# Fitting an antibody Fv to a charged surface on a MarR-type protein

A surface rich in charged side chains is hard to bind. Those groups are comfortable in water, and a binder that covers them must offer well-placed partners in return. The site on this target, an HTH marR-type domain-containing protein from Paraburkholderia, mixes acidic and basic residues across helices and loops.

Target sequence: MALRRTGDLVIHEIDAGLSDFAVNFLQLSMLVAIASGRAHSPAGIAQKLDVDRAVVTRALDKLEANHFVQRRRSVDDRRNVLVSLTEPGAISFNKLCNVASAILRARLGKVPSGECEHLQCLLALVRGVSNV

Starting Fv: VH: EVQLVQSGPELKKPGASVKVSCKASGYTLTGLEINWVRQAPGQGLEWMGWIEVSDSETTYADDFKGRFVFSLDTSVSTAYLQISSLKAEDTAVYYCERRTGTSNWGQGTLVTVSS VL: DIQVTQSPSSLSASVGDRVTITCITSTDEDSDLNWYQQKPGKVPKLLISGNTRLQPGVPSRFSGSGSGTDFTLTISSLQPEDVATYYCLQASRYVYTFGQGTKVEIK

Structure prediction before any mutation:
């Protein structure tokens, strides 16, 4: 219970802090998965974040429109769509991560500094949009 | 534990309007979508559309474009469905549903439209 | 437009029988098929998401299978508490579409 409530409050604050960049926590979590090499397709992202593929696809539409990502069909299997960051997207992603990290550090002030980045990464990957 | 609580049943005349509320209890609405689903008496489920919590963007199924309007008030964690120019065929139970990795349904709101 | 054809519209089976319900969709691009159960007088309940993922608390006798455009919900051994109407939902990019429903009864 405490973990879920804390997670909801942190997500709310991250969403508020990211609003000026037209990105929400789900979209940032997707960018983390893509940038870390842990997901390369809408289906892979959906599985990693435990959300519907339709939700991921719509979020990718917005991210692509804002030049964060690009999509192309796989040469080996045309049904597979590959997702990667664009160059402008990678630059913007670093800025977004800095904002999110600052918010998390403000909330995690009691956590040793060496562990904050690891915790932020784990929370972004595990806690996504849904509390999976 | 955590649930969506909808407003109570409504009895309306044709031509009136109704606003159904759907309040998230036990958590803040964040980065998620709220689906609206209609079920007319004795009939199946119909997806009406969704509203995204993060930016209030809406999508409506074709049959629900026009008189049906979704909205949010995130300060009170509440989604709304407004139906204008009510018709008898709008008589149904209206559900809100929050989809994440799981599914949470409101208890449904019966809207009855009769002369 | 996305079309979802669910069959049969109703069925009657004995306790212990294997029950199958099918959904055929008109497209499969970037979509999932979900299965819902609605018991009489109750709100719908998600059973299966992502084509095959059993939801927490759902008995293991329920399973989802299929891919592309052909999907099946299976109840391996029908129980009295499984009397309900079952719906598939195709969740595609900008449109969610319910099947017409399958009413399951015990004979």
């Amino acid at each position: 219970m405490a973990l879920r409530r804390t997670g909801d409050l942190v997500i709310h604050e991250i969403d508020a802090g990211l609003s000026d960049f037209a990105v929400n926590f789900l979209q940032l979590s997707m960018l983390v998965a893509i940038a870390s090499g842990r997901a390369h397709s809408p289906a892979g992202i959906a599985q990693k974040l435990d959300v519907d593929r339709a939700v991921v696809t719509r979020a990718l539409d917005k991210l692509e429109a804002n030049h964060f990502v690009q999509r192309r069909r796989s040469v080996d299997d045309r049904r597979n769509v590959l997702v990667s960051l664009t160059e402008p997207g990678a630059i913007s992603f670093n800025k977004l991560c800095n904002v999110a990290s600052a918010i998390l550090r403000a909330r995690l002030g009691k956590v040793p500094s060496g562990e904050c980045e690891h915790l932020q990464c784990l929370l972004a990957l595990v806690r996504g949009v849904s509390n999976v | 534990e955590v649930q969506l609580v909808q407003s109570g049943p409504e009895l309306k005349k044709p031509g009136a309007s109704v606003k159904v509320s759907c309040k998230a209890s036990g958590y803040t609405l964040t980065g998620l979508e709220i689906n609206w689903v209609r079920q007319a008496p004795g009939q199946g489920l119909e997806w009406m559309g969704w509203i995204e919590v993060s930016d209030s963007e809406t999508t409506y199924a074709d049959d629900f474009k026009g008189r049906f309007v979704f909205s949010l008030d995130t300060s009170v964690s509440t989604a709304y469905l407004q139906i204008s120019s009510l018709k008898a065929e709008d008589t149904a139970v209206y559900y809100c549903e929050r989809r994440t990795g799981t599914s949470n349904w409101g208890q449904g709101t019966l809207v009855t439209v009769s002369s | 437009d996305i079309q979802v054809t669910q069959s049969p519209s109703s069925l009657s089976a004995s306790v212990g029988d294997r029950v199958t319900i099918t959904c055929i969709t008109s497209t499969d691009e970037d979509s999932d098929l979900n299965w819902y159960q609605q018991k009489p007088g109750k709100v719908p309940k998600l059973l299966i998401s992502g084509n095959t993922r059993l939801q927490p608390g759902v008995p293991s006798r329920f399973s989802g299978s299929g891919s592309g455009t052909d999907f099946t919900l299976t109840i391996s051994s029908l129980q009295p508490e499984d009397v309900a109407t079952y719906y598939c939902l195709q969740a595609s990019r900008y449109v969610y579409t319910f099947g017409q429903g399958t009413k399951v009864e015990i004979k």

All structures and outcomes here are computational predictions, and none has been tested experimentally. Numbering runs sequentially along each chain. Binder residues carry the label VH or VL, and unlabelled residues belong to the target. Each mutant is compared with its parent, the best design so far.

## 1. VH E33L with VL D32T and R93S

This mutant is a far poorer predicted binder. In the parent, VH E33 forms a salt bridge with R58, VL R93 forms one with D61, and VL D32 hydrogen-bonds to the backbone of target R53. The mutant cannot be placed reliably on the target. Lost charge pairing is a plausible cause, though no substitution is isolated.

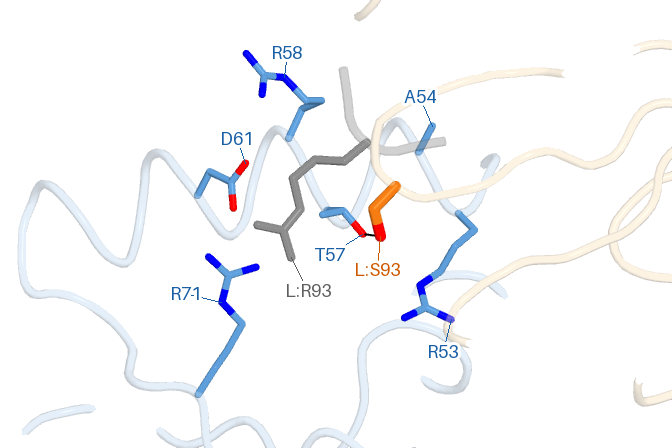
VL R93S near target T57, R58 and D61, with the old side chain gray, the new one orange and target residues blue. Here and below, any dashes link polar atoms that lie close in one sampled model; the text follows the consensus of the predictions, so the two can differ.

## 2. VH T100N

The substitution is predicted to be neutral and is not kept. This CDR-H3 threonine only grazes D50 and V51, and asparagine finds no lasting partner, so there seems little to lose or gain.

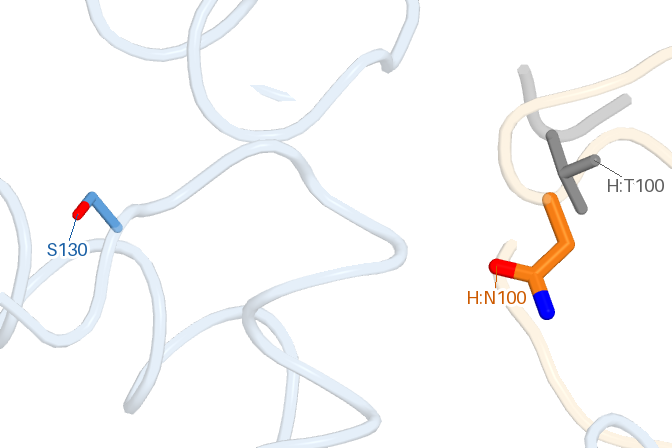
VH T100N, shown with target S130.

## 3. VH Y27F

Predicted affinity is essentially unchanged, and the parent stays. In CDR-H1, phenylalanine rests against D8, which tyrosine only brushes, and VH T30 gains contact with I11. The hydroxyl appears dispensable, and the extra packing brings no evident reward.

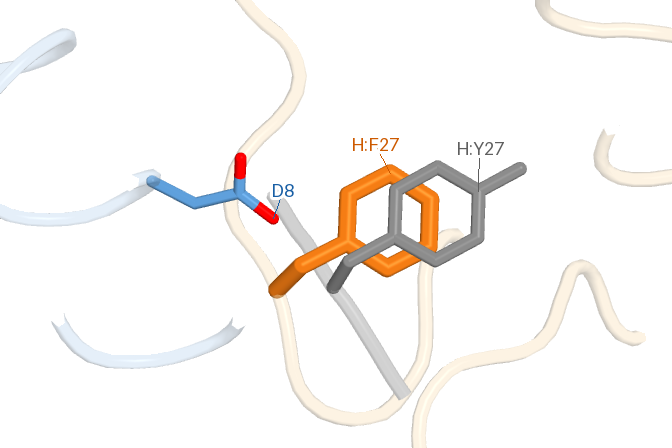
VH Y27F beside target D8.

## 4. VL D30L and S31Y

Together these are expected to enhance affinity, and both are carried forward. VL L30 gives up the aspartate's contact with T57. Where serine scarcely reaches target R53, VL Y31 makes a backbone hydrogen bond to it and lies against R53, A54 and T57. The Fv shifts, and VL R93 stops packing against D61. A broad ring covering this helix could explain the gain, although removing a charge from CDR-L1 may also matter.

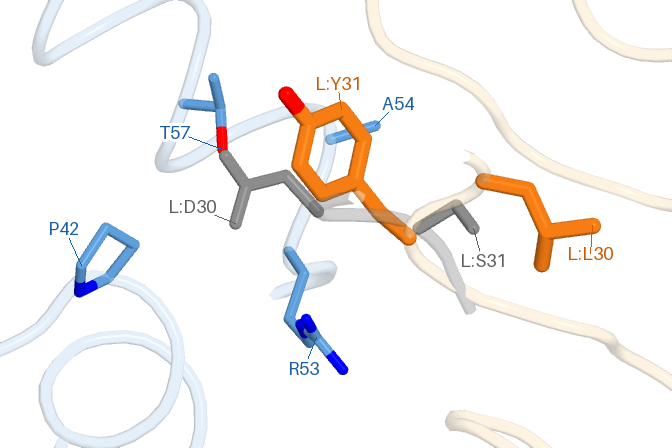
VL S31Y and D30L with target R53, A54 and T57.

## 5. VL Y96L

Leucine is predicted to be strongly deleterious. The parent's CDR-L3 tyrosine sits against A54 and hydrogen-bonds to R58, and without it no dependable binding arrangement emerges. Leucine is hydrophobic but has neither the reach nor the hydroxyl, suggesting that nonpolar character alone is insufficient.

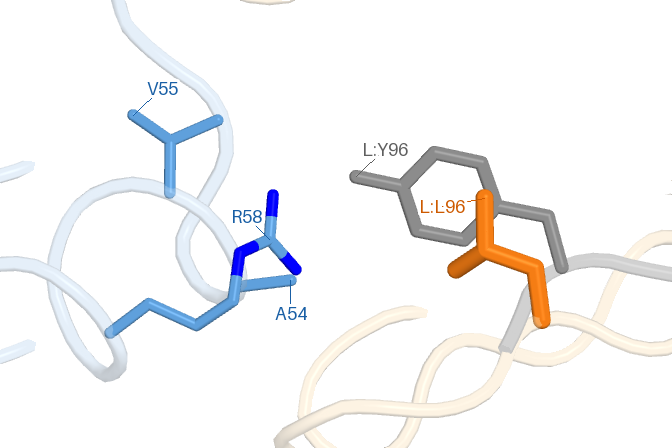
VL Y96L with target A54, V55 and R58.

## 6. VH Y27I and T100N with VL A91L

This mutant is a better predicted binder and becomes the parent. VL L91 reaches D52, where alanine has no stable contact, and VH R99 now also presses against that aspartate. VH I27 contacts D8 more lightly than tyrosine does, VH N100 trades faint contacts with D50 and D52 for one with R127, and VL Y94 loses its hydrogen bond to D61. Snugger packing around D52 may be responsible, but the credit belongs to the set.

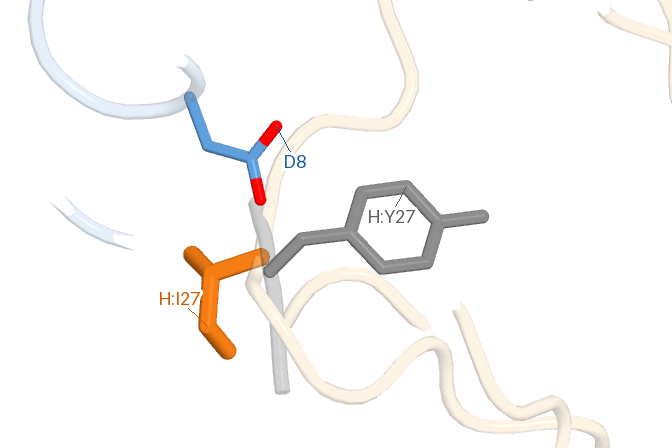
VH Y27I beside target D8.

## 7. VH I27V with VL R93K and Y96W

The combination is expected to reduce affinity sharply. VL K93 preserves the salt bridge to D61, and VH V27 remains marginal, brushing R5 instead of D8. VL W96, however, loses the tyrosine's contacts with A54 and R58, while the backbone hydrogen bond between VH G101 and D50 disappears. Tryptophan is the likeliest culprit, though this mutant cannot establish that.

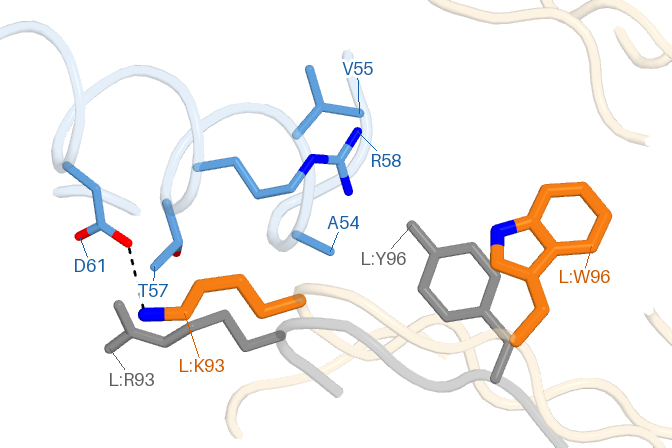
VL R93K and Y96W with target A54, T57, R58 and D61.

## 8. VH T28H with VL Y31D and S92Y

A much poorer predicted binder results. VL D31 gains a salt bridge to target R53 but gives up the ring's coverage of A54 and T57. VL Y92 loses serine's light touch on A54, VL R93 loses its bridge to D61, and VH H28 meets H12 as threonine does. The new charge pair apparently cannot repay the losses.

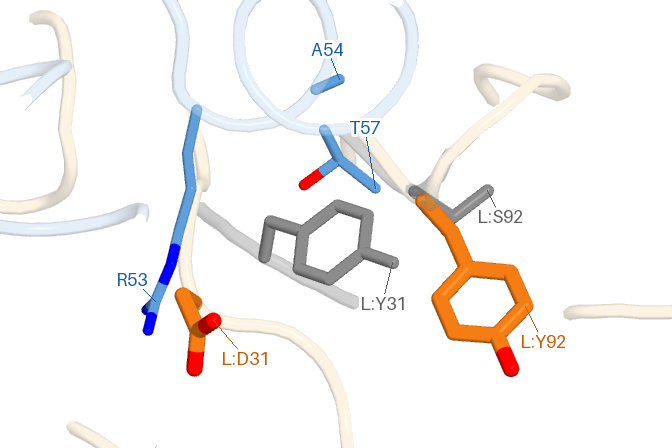
VL Y31D and S92Y with target R53, A54 and T57.

## 9. VL Y96I

Isoleucine is expected to reduce affinity greatly. It keeps neither the A54 contact nor the R58 hydrogen bond, and VL L91 comes away from D52. As with leucine, a branched aliphatic side chain seems unable to do the tyrosine's job.

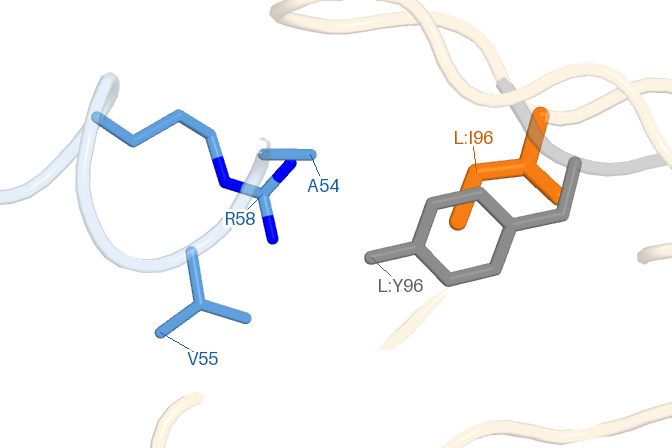
VL Y96I with target A54, V55 and R58.

## 10. VH D55N and E57D with VL L91Y

These substitutions are predicted to be highly deleterious. In the parent, both CDR-H2 acids pair with K62 and VL L91 lies against D52, whereas the mutant has no reliable placement. Neutralizing one acid and shortening the other may loosen the hold on K62, or tyrosine may crowd D52. The effects cannot be separated.

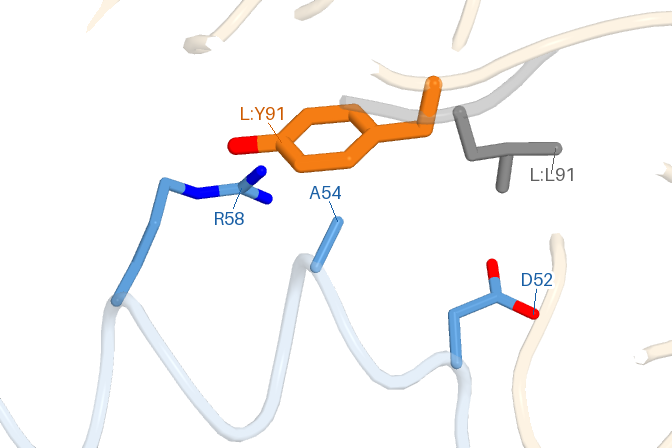
VL L91Y laid onto the parent's pose, with target D52, A54 and R58.

## 11. VL Y96W

On its own, tryptophan gives a far poorer predicted binder. The contacts with A54 and R58 vanish again, and VL D32 sits close to the like-charged D52. This substitution could therefore suffice to explain mutant 7. An aromatic ring is not enough, probably because the larger indole cannot put a polar group where tyrosine holds its hydroxyl.

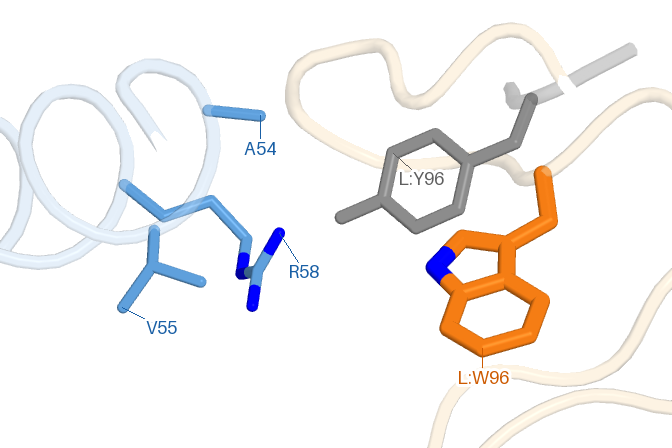
VL Y96W with target A54, V55 and R58.

## 12. VL L91R

A large drop in affinity is predicted. Arginine turns leucine's packing against D52 into a salt bridge, but the Fv shifts. VH R99 no longer packs against D52, VH G101 loses its backbone bond to D50, and VL Y31 lifts off target R53. Since D52 already pairs with VH R99 in the parent, another long cation may disrupt more than it adds.

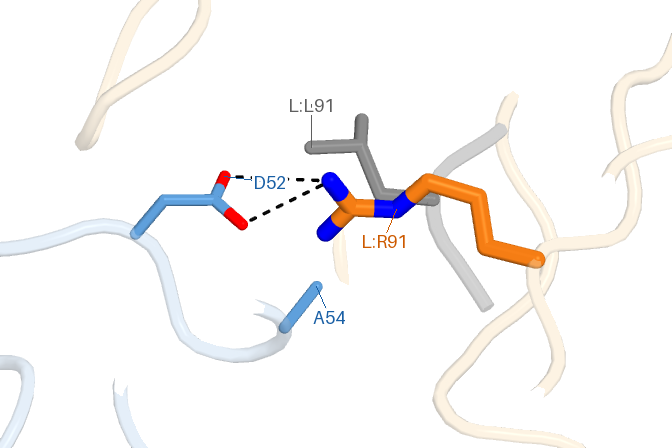
VL L91R with target D52 and A54.

## 13. VH E52Q

The amide is predicted to be neutral and is not retained. A salt bridge with K62 gives way to glancing contacts with R58 and K62. VH D55 and E57 also pair with that lysine, which may make this charge redundant. VH R99 loses its packing against D52 here too, so that loss alone need not be costly.

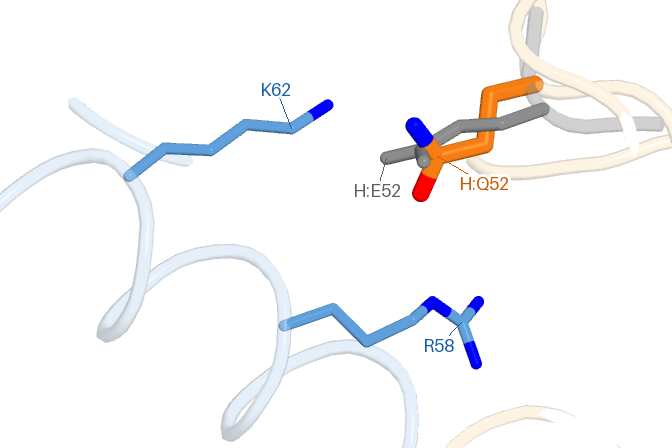
VH E52Q with target R58 and K62.

## 14. VH R99P with VL Y94I

This pair is expected to reduce affinity severely. In the parent, VH R99 forms a salt bridge with D52 and VL Y94 lies against R58. The mutant's position on the target is uncertain. Proline removes the charge and constrains CDR-H3, while isoleucine removes a flat surface suited to arginine, and either could be responsible.

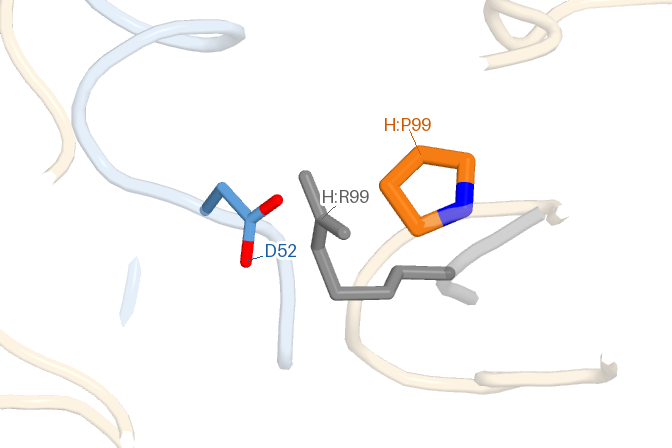
VH R99P laid onto the parent's pose, with target D52.

## 15. VH T28F

Phenylalanine is predicted to be beneficial and is carried forward. Its own contacts do not explain why: threonine rests on H12, whereas the ring has no consistent target partner. Elsewhere, VH I27 and L29 take over from VH T30 against I11, and VH V2 meets N131. The benefit may be indirect, through a CDR-H1 arrangement that presents nonpolar side chains to I11.

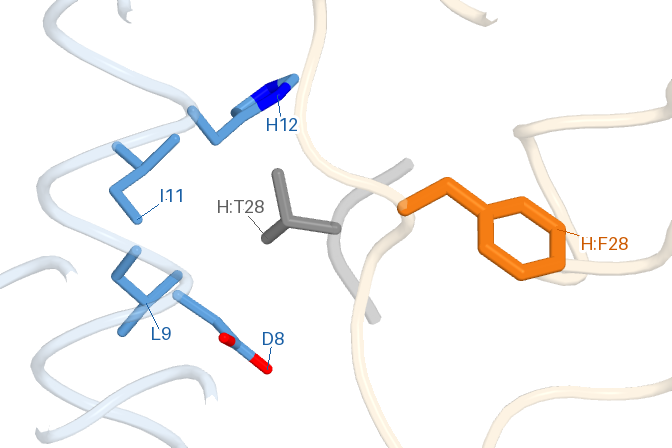
VH T28F with target D8, L9, I11 and H12.

## 16. VH R99H and G101H

The mutant is a much poorer predicted binder. VH H99 still touches D52, but a hydrogen bond replaces the salt bridge. VH H101 packs against and hydrogen-bonds to D50, replacing glycine's backbone-to-backbone bond. Framework contacts with R4 and N131 are also lost. Histidine, mostly uncharged at neutral pH, may be a weak substitute for arginine, too bulky for the glycine position, or both.

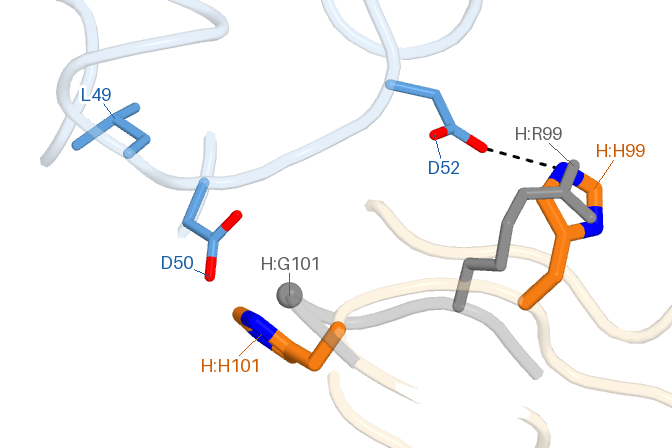
VH G101H and R99H with target L49, D50 and D52.

## 17. VH T102S with VL S92G and Y96Q

The set is predicted to be strongly deleterious. VH position 102 makes no stable contact before or after, and VL position 92 stays marginal. VL Q96 loses the contacts with A54 and R58, and the Fv shifts, bringing VH F28 onto L9 and H12 while VH I27 leaves I11. Given the other replacements of VL Y96, losing that tyrosine is the probable cause.

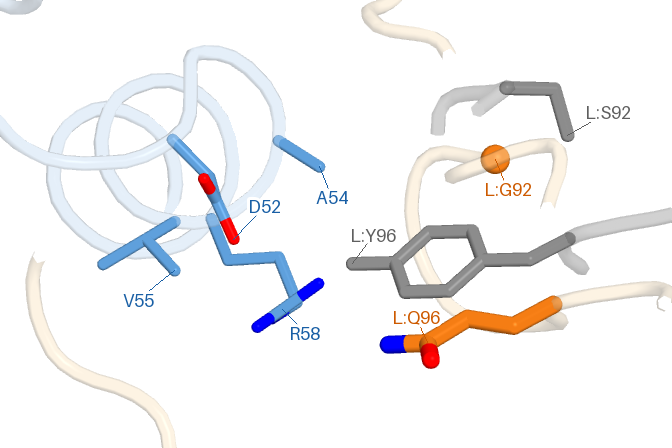
VL Y96Q and S92G with target D52, A54, V55 and R58.

## The final design and what the target wants

The best design is mutant 15, a far better predicted binder than the start, with a confidently modelled interface. It carries VH Y27I, T28F and T100N, and VL D30L, S31Y and A91L.

Final Fv: VH: EVQLVQSGPELKKPGASVKVSCKASGIFLTGLEINWVRQAPGQGLEWMGWIEVSDSETTYADDFKGRFVFSLDTSVSTAYLQISSLKAEDTAVYYCERRNGTSNWGQGTLVTVSS VL: DIQVTQSPSSLSASVGDRVTITCITSTDELYDLNWYQQKPGKVPKLLISGNTRLQPGVPSRFSGSGSGTDFTLTISSLQPEDVATYYCLQLSRYVYTFGQGTKVEIK

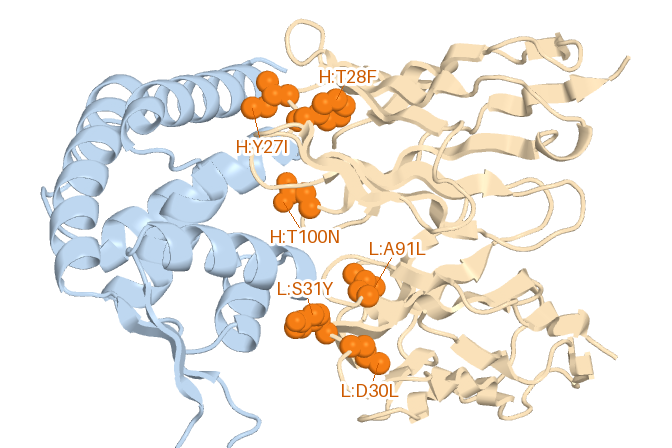
The final complex, with the target pale blue, the binder pale orange and side chains that differ from the start as orange spheres.

The predictions favor a binder that matches the charges from target D50 to K62 and packs closely around them. The clearest requirement is tyrosine at VL 96, against A54 and R58, where leucine, isoleucine and tryptophan are each expected to reduce affinity greatly. Around it, the modelled interface pairs VH R99 with D52, VH E33 with R58, VL R93 with D61 and the CDR-H2 acids with K62, while VL Y94 flanks R58 and VH G101 bonds to the backbone of D50. Support for these comes from combined substitutions, so their individual weights are uncertain, and the charge of VH E52 appears dispensable.

Predicted gains accompany added packing: an aromatic ring at VL 31, a medium-sized nonpolar side chain at VL 91, and a hydrophobic CDR-H1 near I11. Among these, only VH T28F is shown to help on its own. The predictions argue against replacing VL Y96, stripping several charge pairs together, or adding a salt bridge at the expense of existing packing and backbone hydrogen bonds.